# Design review of a minibinder against the AbiEi antitoxin

The target was the bacterial AbiEi antitoxin, a transcriptional regulator of a type IV toxin-antitoxin system.

Target sequence: MRSLPVTFSYSQALEAGLTRWRLYRLRDQGLIERMGHGLYRRHDAEAADIDLVELAHRAPPATLCLTSALARHGLTDEIPSRIDVALPRGRHRPATAAPVAWHAFDPATFEVGRAELPLDPETSIGLYGPERSIIDALRLRHREGPELAYPALRRWLRRDGAAPAKLLAMARYFPQAERPLREALEILL

Starting binder sequence: RKTKREKELEKYGRIFDRFQRQFKYLFNVFANSRNGKPSKKFLEQFRKLTKRFRKFLKKMLEFLKEN

Predicted structure:
Amino acid sequence: MRSLPVTFSYSQALEAGLTRWRLYRLRDQGLIERMGHGLYRRHDAEAADIDLVELAHRAPPATLCLTSALARHGLTDEIPSRIDVALPRGRHRPATAAPVAWHAFDPATFEVGRAELPLDPETSIGLYGPERSIIDALRLRHREGPELAYPALRRWLRRDGAAPAKLLAMARYFPQAERPLREALEILL
Amino acid sequence: RKTKREKELEKYGRIFDRFQRQFKYLFNVFANSRNGKPSKKFLEQFRKLTKRFRKFLKKMLEFLKEN
Repeated sequence: MRSLPVTFSYSQALEAGLTRWRLYRLRDQGLIERMGHGLYRRHDAEAADIDLVELAHRAPPATLCLTSALARHGLTDEIPSRIDVALPRGRHRPATAAPVAWHAFDPATFEVGRAELPLDPETSIGLYGPERSIIDALRLRHREGPELAYPALRRWLRRDGAAPAKLLAMARYFPQAERPLREALEILL
Repeated sequence: RKTKREKELEKYGRIFDRFQRQFKYLFNVFANSRNGKPSKKFLEQFRKLTKRFRKFLKKMLEFLKEN
């Protein structure tokens, strides 16, 4: 236990000298919490969003996107029933206890607009900024529906310090977003 | 074949399950605390979760009123 991180796998527990039986006993005593298959968290860990902690552990490049990112930025009132998570196309999608909607994004632009969201002192997950999230919603509107992108864009434009040039610059990385963005700006401005 | 209403109800069910999982975790953190007092981090997470849950309940109530 003392050599284990706050969130740890079954394999890490075995490497630290715990038996399966002792791991069960610690769980039953409330000293650890089972986060999902083969993943545990110490009871003395600070409170955190356990779905996001699991995702960060199981899929290190995991990045909140689309509705989930927009909601976190206050740009939509939609409440996602699944966590929208991007991975670089070709990366393995792990099984999770957290309810996830996986999105395969182009590796060449995966890092554009990506930041880190701290979850606890040991754990962070990726989060796309407001501009990247709007551009993603625009370029994927045929799959995600136009109801995601345009209300989010409208709300973003009404914020203090909003500069359409930031969105246009972001759109240069994503050609399918350029025309719908320009058309929407002509209507909304 | 599922109606638009049935699909929306299933969505609300999944959102409720997400909240239930998160609240259960926070309750376990509090129940296992050594001091019997909630930490600052617990209170921050609990406040954020209840704010999101209140928003969810408002949306669900609007849906029920319209259907």

All structures and outcomes here were computed rather than measured, with each mutation judged by comparing how the predicted interfaces scored.

## Step 1: Gln45 to Ala

Changing Gln45 to Ala, in the binder's second helix, left the design scoring level with the start. The glutamine had rested against the target's Ala47 and Ala48, whereas the alanine only grazed Ala47. That packing apparently contributed little, and the starting sequence remained the working design.

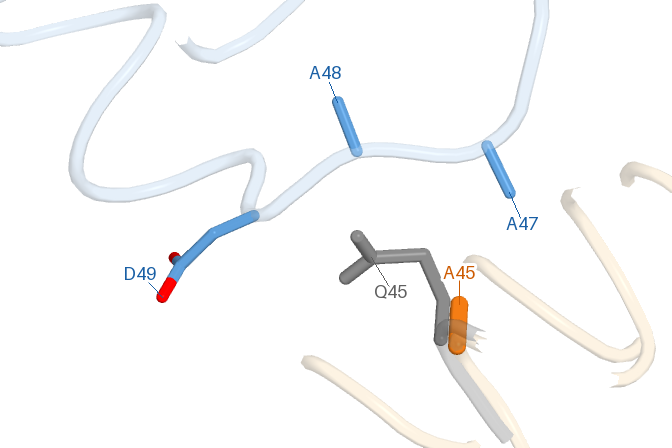
Binder Gln45 (gray) to Ala (orange), with the target's Ala47, Ala48 and Asp49 in blue. These views use one predicted model apiece and draw its polar contacts as dashes; the text counts only contacts that most of the models share.

## Step 2: Leu49 to Phe

The mutation of Leu49 to Phe, also in the second helix, came out ahead in the prediction. Neither side chain made a lasting contact with the target, and the differences appeared on the binder's first helix. There Gln22 traded a hydrogen bond to target Asp49 for bonds to the backbone of target Ala48 and Ile50, and binder Asn32 settled against target Gly30. Binder Arg21 lost its hydrogen bond to the target's Met35 backbone and its packing against Ile50.

The larger ring may have adjusted how the binder's helices sat together, although the contacts did not establish the cause. Phe49 was carried forward.

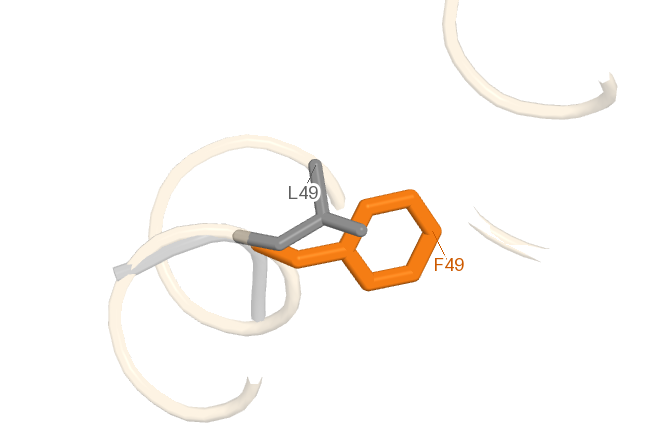
Binder Leu49 to Phe, with no target residue near enough to be drawn.

## Step 3: Tyr25 to Ile

With Tyr25 changed to Ile in the first helix, the binder scored far below the working design. The tyrosine had hydrogen-bonded to target Arg41 while lying against that residue, Ala47 and Ile50. Isoleucine still reached Ala47 and Ile50 but lost Arg41 entirely, and binder Gln22 lost its bond to the target's Ile50 backbone.

New contacts elsewhere, including a salt bridge from binder Lys24 to target Glu33, did not compensate. A tyrosine offers arginine both a flat face and a hydroxyl, and the loss of these probably explained the drop. Tyr25 stayed.

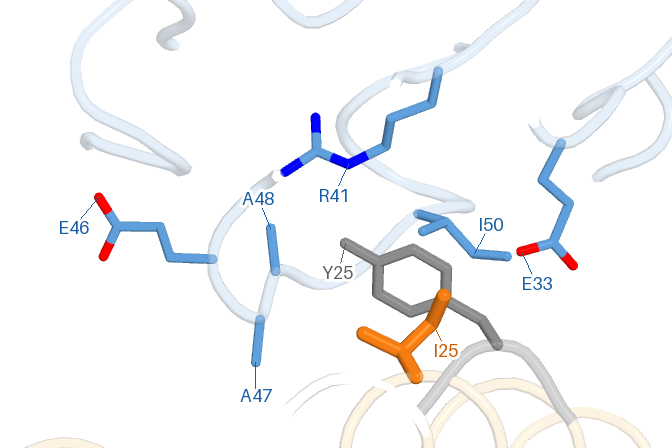
Binder Tyr25 to Ile, among target residues including Glu33, Arg41, Ala47 and Ile50.

## Step 4: Tyr25 to Trp

Mutating Tyr25 to Trp was predicted to destabilize the complex, though less severely than isoleucine. The indole kept contact with the target's Arg41 and Ile50 and extended to Glu33 and Met35, but it gave up Ala47 and the hydrogen bond to Arg41. Binder Gln22 also changed partners, releasing the target's Ala48 backbone and bonding to Asp49 and Asp51.

An aromatic face against target Arg41 thus seemed to supply only part of what tyrosine offered. The mutation was dropped.

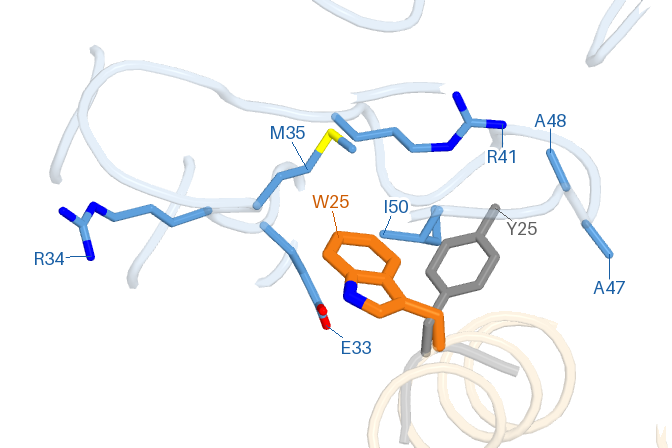
Binder Tyr25 to Trp, with target residues including Glu33, Met35, Arg41 and Ile50.

## Step 5: Lys41 to Ser

Lys41 to Ser, near the beginning of the second helix, scored above the working design. The lysine had lain against target Glu46 and formed a salt bridge with it. Serine gave up the charge pair but still touched Glu46, and it both packed against target Ala47 and hydrogen-bonded to its backbone. Binder Phe42 lost its own contact with that alanine.

An exposed salt bridge from a flexible lysine often yields little, so a short side chain bonded to the main chain plausibly suited this target loop better. Ser41 joined Phe49 in the working design.

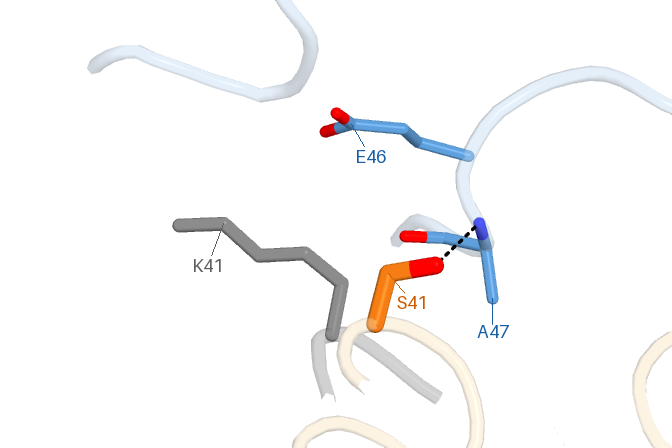
Binder Lys41 to Ser, beside the target's Glu46 and Ala47.

## Step 6: Ile15 to Gln

The change from Ile15 to Gln, in the first helix, came out behind in the prediction. Isoleucine had sat against the target's Ile79 and Ser81. Glutamine preserved those contacts and added a hydrogen bond to the Ile79 backbone. Meanwhile binder Arg18 gained a salt bridge with target Asp51, and binder Arg21 moved from target Ala97 to Pro99.

The added polar contacts did not account for a poorer result. One possibility was that stripping water from an amide beside the nonpolar target Ile79 cost more than the new bond returned. Ile15 was retained.

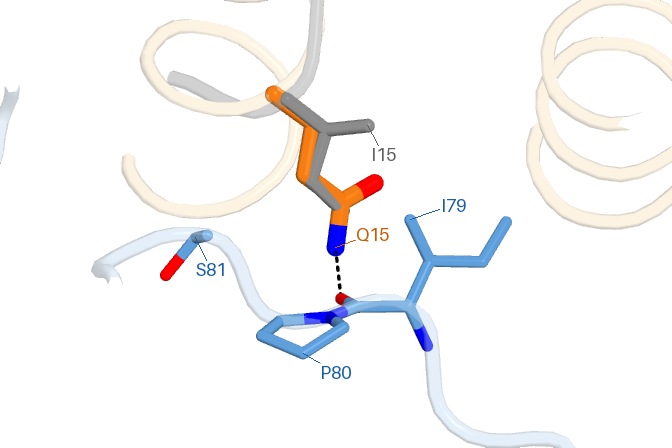
Binder Ile15 to Gln, next to the target's Ile79, Pro80 and Ser81.

## Step 7: Gln45 to Glu

Changing Gln45 to Glu made no appreciable difference to the prediction. Glutamate, nearly the same shape as glutamine, covered the target's Ala47 and Ala48 as before, while binder Lys55 lost its hydrogen bond to the backbone of target Asp77. Together with the alanine result, this suggested that position 45 was undemanding in size and charge. The working design kept Gln45.

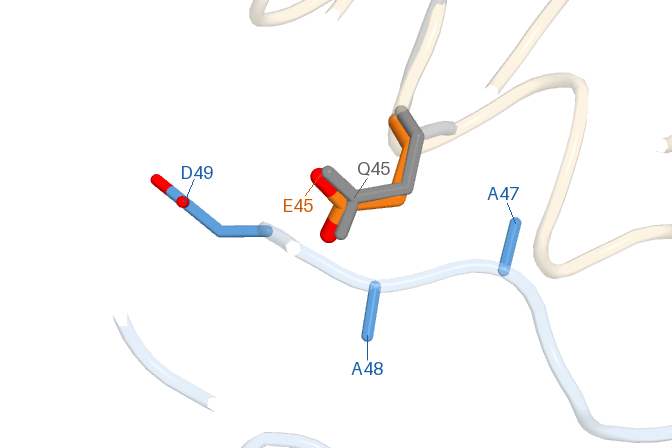
Binder Gln45 to Glu, with the target's Ala47, Ala48 and Asp49.

## Step 8: Ala31 to Lys

Ala31 to Lys, late in the first helix, scored about even with the working design. Neither residue engaged the target consistently, and no other contacts changed. The added length and charge probably lay outside the interface, and the mutation was not adopted.

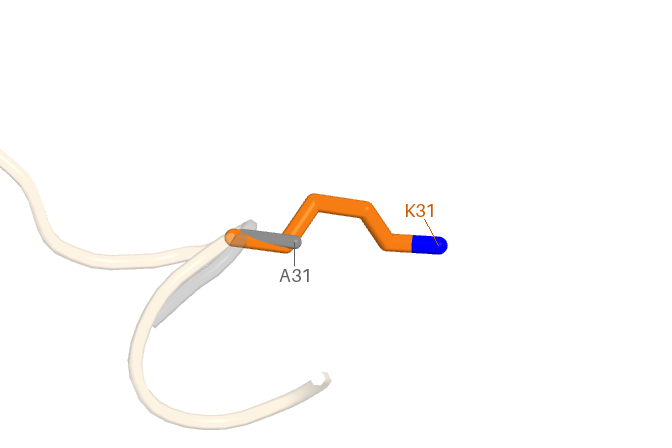
Binder Ala31 to Lys, with no target residue close enough to appear.

## Step 9: Tyr25 to Leu

The mutation of Tyr25 to Leu came out far behind in the prediction. Of the tyrosine's partners on the target, leucine kept Ile50 and lost Arg41 and Ala47. Binder Gln22 exchanged its bonds to the target's Ala48 and Ile50 backbone for a bond to Asp49, and binder Arg21 left target Ala97.

As with isoleucine, hydrophobic bulk seemed a poor substitute for a ring that could engage target Arg41. The working design was unchanged.

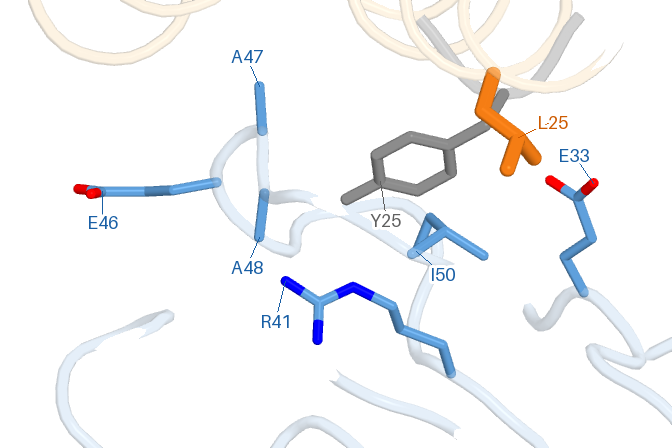
Binder Tyr25 to Leu, among target residues including Arg41, Ala47, Ala48 and Ile50.

## Step 10: Ser41 to Leu

Mutating Ser41 to Leu was predicted to destabilize the complex. Leucine still touched target Glu46 but lost both the packing and the backbone hydrogen bond at Ala47. Elsewhere, binder Tyr25 gained a bond to the target's Glu46 backbone, and binder Lys55 lost its bond to the backbone of target Asp77.

Lysine and leucine had both reached the target's Glu46 without engaging Ala47, which supported the inference that serine's advantage lay in its hold on the alanine. Ser41 was kept.

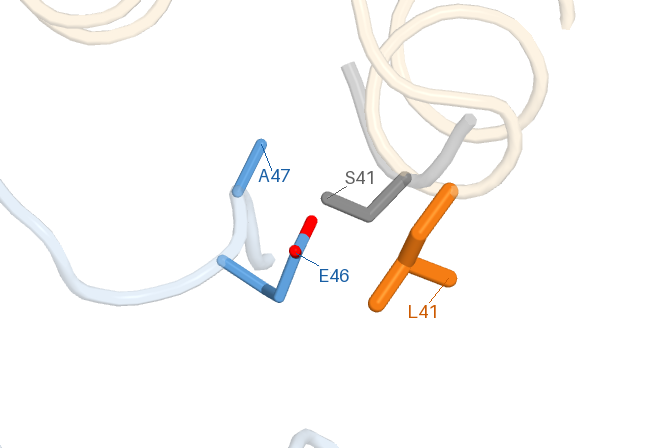
Binder Ser41 to Leu, alongside the target's Glu46 and Ala47.

## Step 11: Lys11 to Gly

With Lys11 changed to Gly in the first helix, the design came out neither ahead nor behind in the prediction. The salt bridge to target Glu78 disappeared, and contact with target Ser81 dwindled to a light touch. The charge pair therefore appeared dispensable, perhaps because water competed for it. Lys11 remained in place.

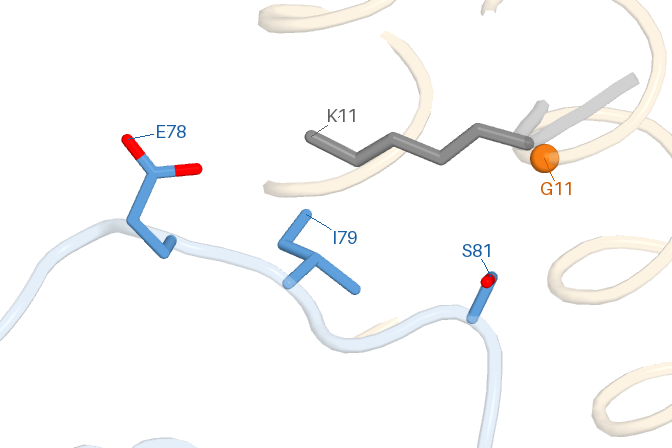
Binder Lys11 to Gly, near the target's Glu78, Ile79 and Ser81.

## Step 12: Asn32 to Phe

Asn32 to Phe, toward the end of the first helix, scored on a par with the working design. Asparagine had leaned on the target's Gly30 and His43, whereas the ring lay against Leu31, His43 and Asp44. Binder Asn28 also picked up a hydrogen bond to target Glu33 and contact with His43. Why these additions brought no benefit was unclear from the contacts, and Asn32 stayed.

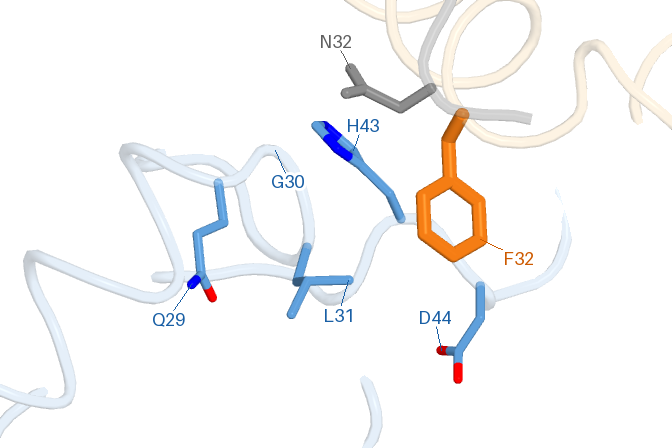
Binder Asn32 to Phe, with the target's Gln29, Gly30, Leu31, His43 and Asp44.

## Step 13: Tyr25 to Gly

Changing Tyr25 to Gly was predicted to destabilize the complex greatly. Without a side chain, the position lost the target's Arg41 and Ile50 and merely brushed Ala47, and the binder shifted on the target. Binder Arg18 left the backbone of target Pro80 for salt bridges with Asp49 and Asp51, while binder Gln22 lost its bond to the target's Ala48 backbone.

The movement suggested that a side chain here helped to position the whole binder, although glycine may also have loosened the helix. The mutation was discarded.

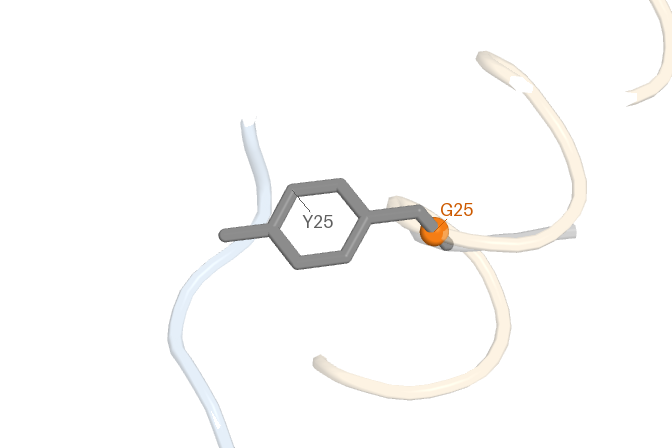
Binder Tyr25 to Gly, with the previous binder overlaid on the new pose and no target residue near enough to be drawn.

## Step 14: Arg14 to Ile

Arg14 to Ile, in the first helix, left the prediction essentially unchanged. The arginine had hydrogen-bonded to target Ser81 but had also placed its positive charge beside target Arg82. Isoleucine lost the bond, removed the like-charge pairing and rested against the target's Ser81 and Pro99, while binder Arg21 lost contact with target Ala97. These gains and losses may have cancelled, and Arg14 was retained.

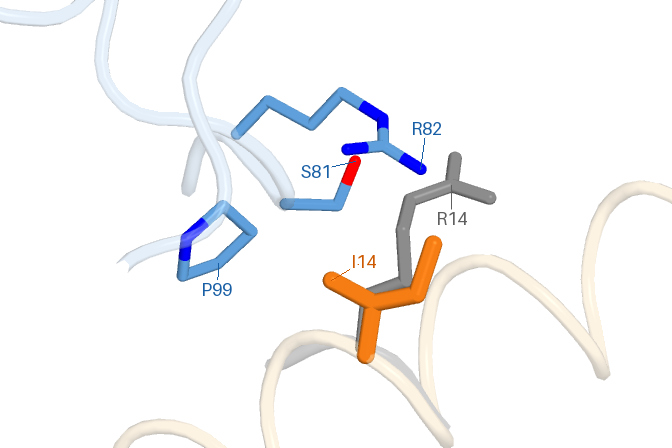
Binder Arg14 to Ile, beside the target's Ser81, Arg82 and Pro99.

## Step 15: Lys11 to Tyr

The mutation of Lys11 to Tyr scored about the same as the working design. In place of the salt bridge to target Glu78, tyrosine hydrogen-bonded to the target's Ile79 backbone and lay against Ile79 and Ser81. Since lysine, glycine and tyrosine fared alike, position 11 appeared to matter little. The mutation was not carried forward.

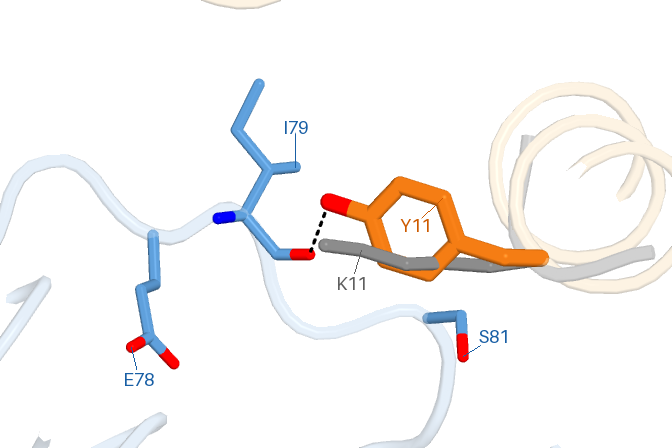
Binder Lys11 to Tyr, with the target's Glu78, Ile79 and Ser81.

## The final design: Leu49 to Phe and Lys41 to Ser

The best design combined Leu49 to Phe with Lys41 to Ser. It scored far above the start, and its interface was predicted with confidence.

Final binder sequence: RKTKREKELEKYGRIFDRFQRQFKYLFNVFANSRNGKPSKSFLEQFRKFTKRFRKFLKKMLEFLKEN

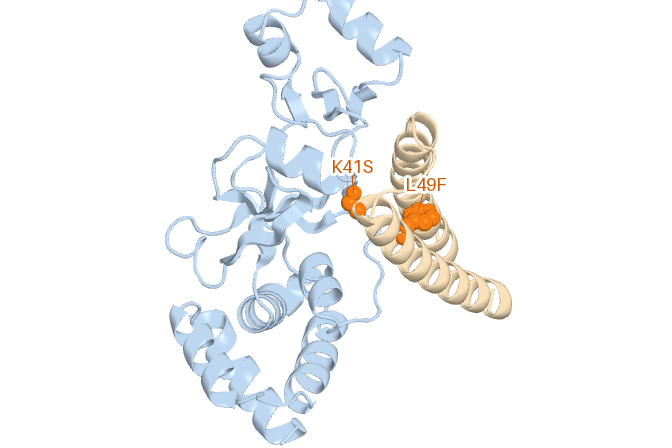
The final complex, with the target in pale blue, the binder in pale orange and the binder's Ser41 and Phe49 side chains as orange spheres.

## What the predictions favored against this target

The clearest preference was for tyrosine at binder position 25, hydrogen-bonded to target Arg41 and packed against Arg41, Ala47 and Ile50. The predictions also favored a small polar side chain at position 41, where serine bonded to the target's Ala47 backbone, and a nonpolar one at position 15 against target Ile79. Phenylalanine was preferred to leucine at position 49, probably for an indirect reason.

Several binder residues supported the modelled interface but were never mutated, so their importance remained untested. Gln22 bonded to the backbone of target Ala48 and Ile50, Arg18 bonded to that of target Pro80, and Arg21 paired with target Asp51. The binder's Lys55 and Lys59 engaged the target's Asp77 and Ile79.

Binder positions 11, 14, 31, 32 and 45 accepted the replacements tried without clear gain or loss. The predictions argued most strongly against aliphatic residues or glycine at position 25, and also against tryptophan there, glutamine at 15, and leucine or lysine at 41. An extra salt bridge or hydrogen bond was not, by itself, a reliable sign of better predicted binding.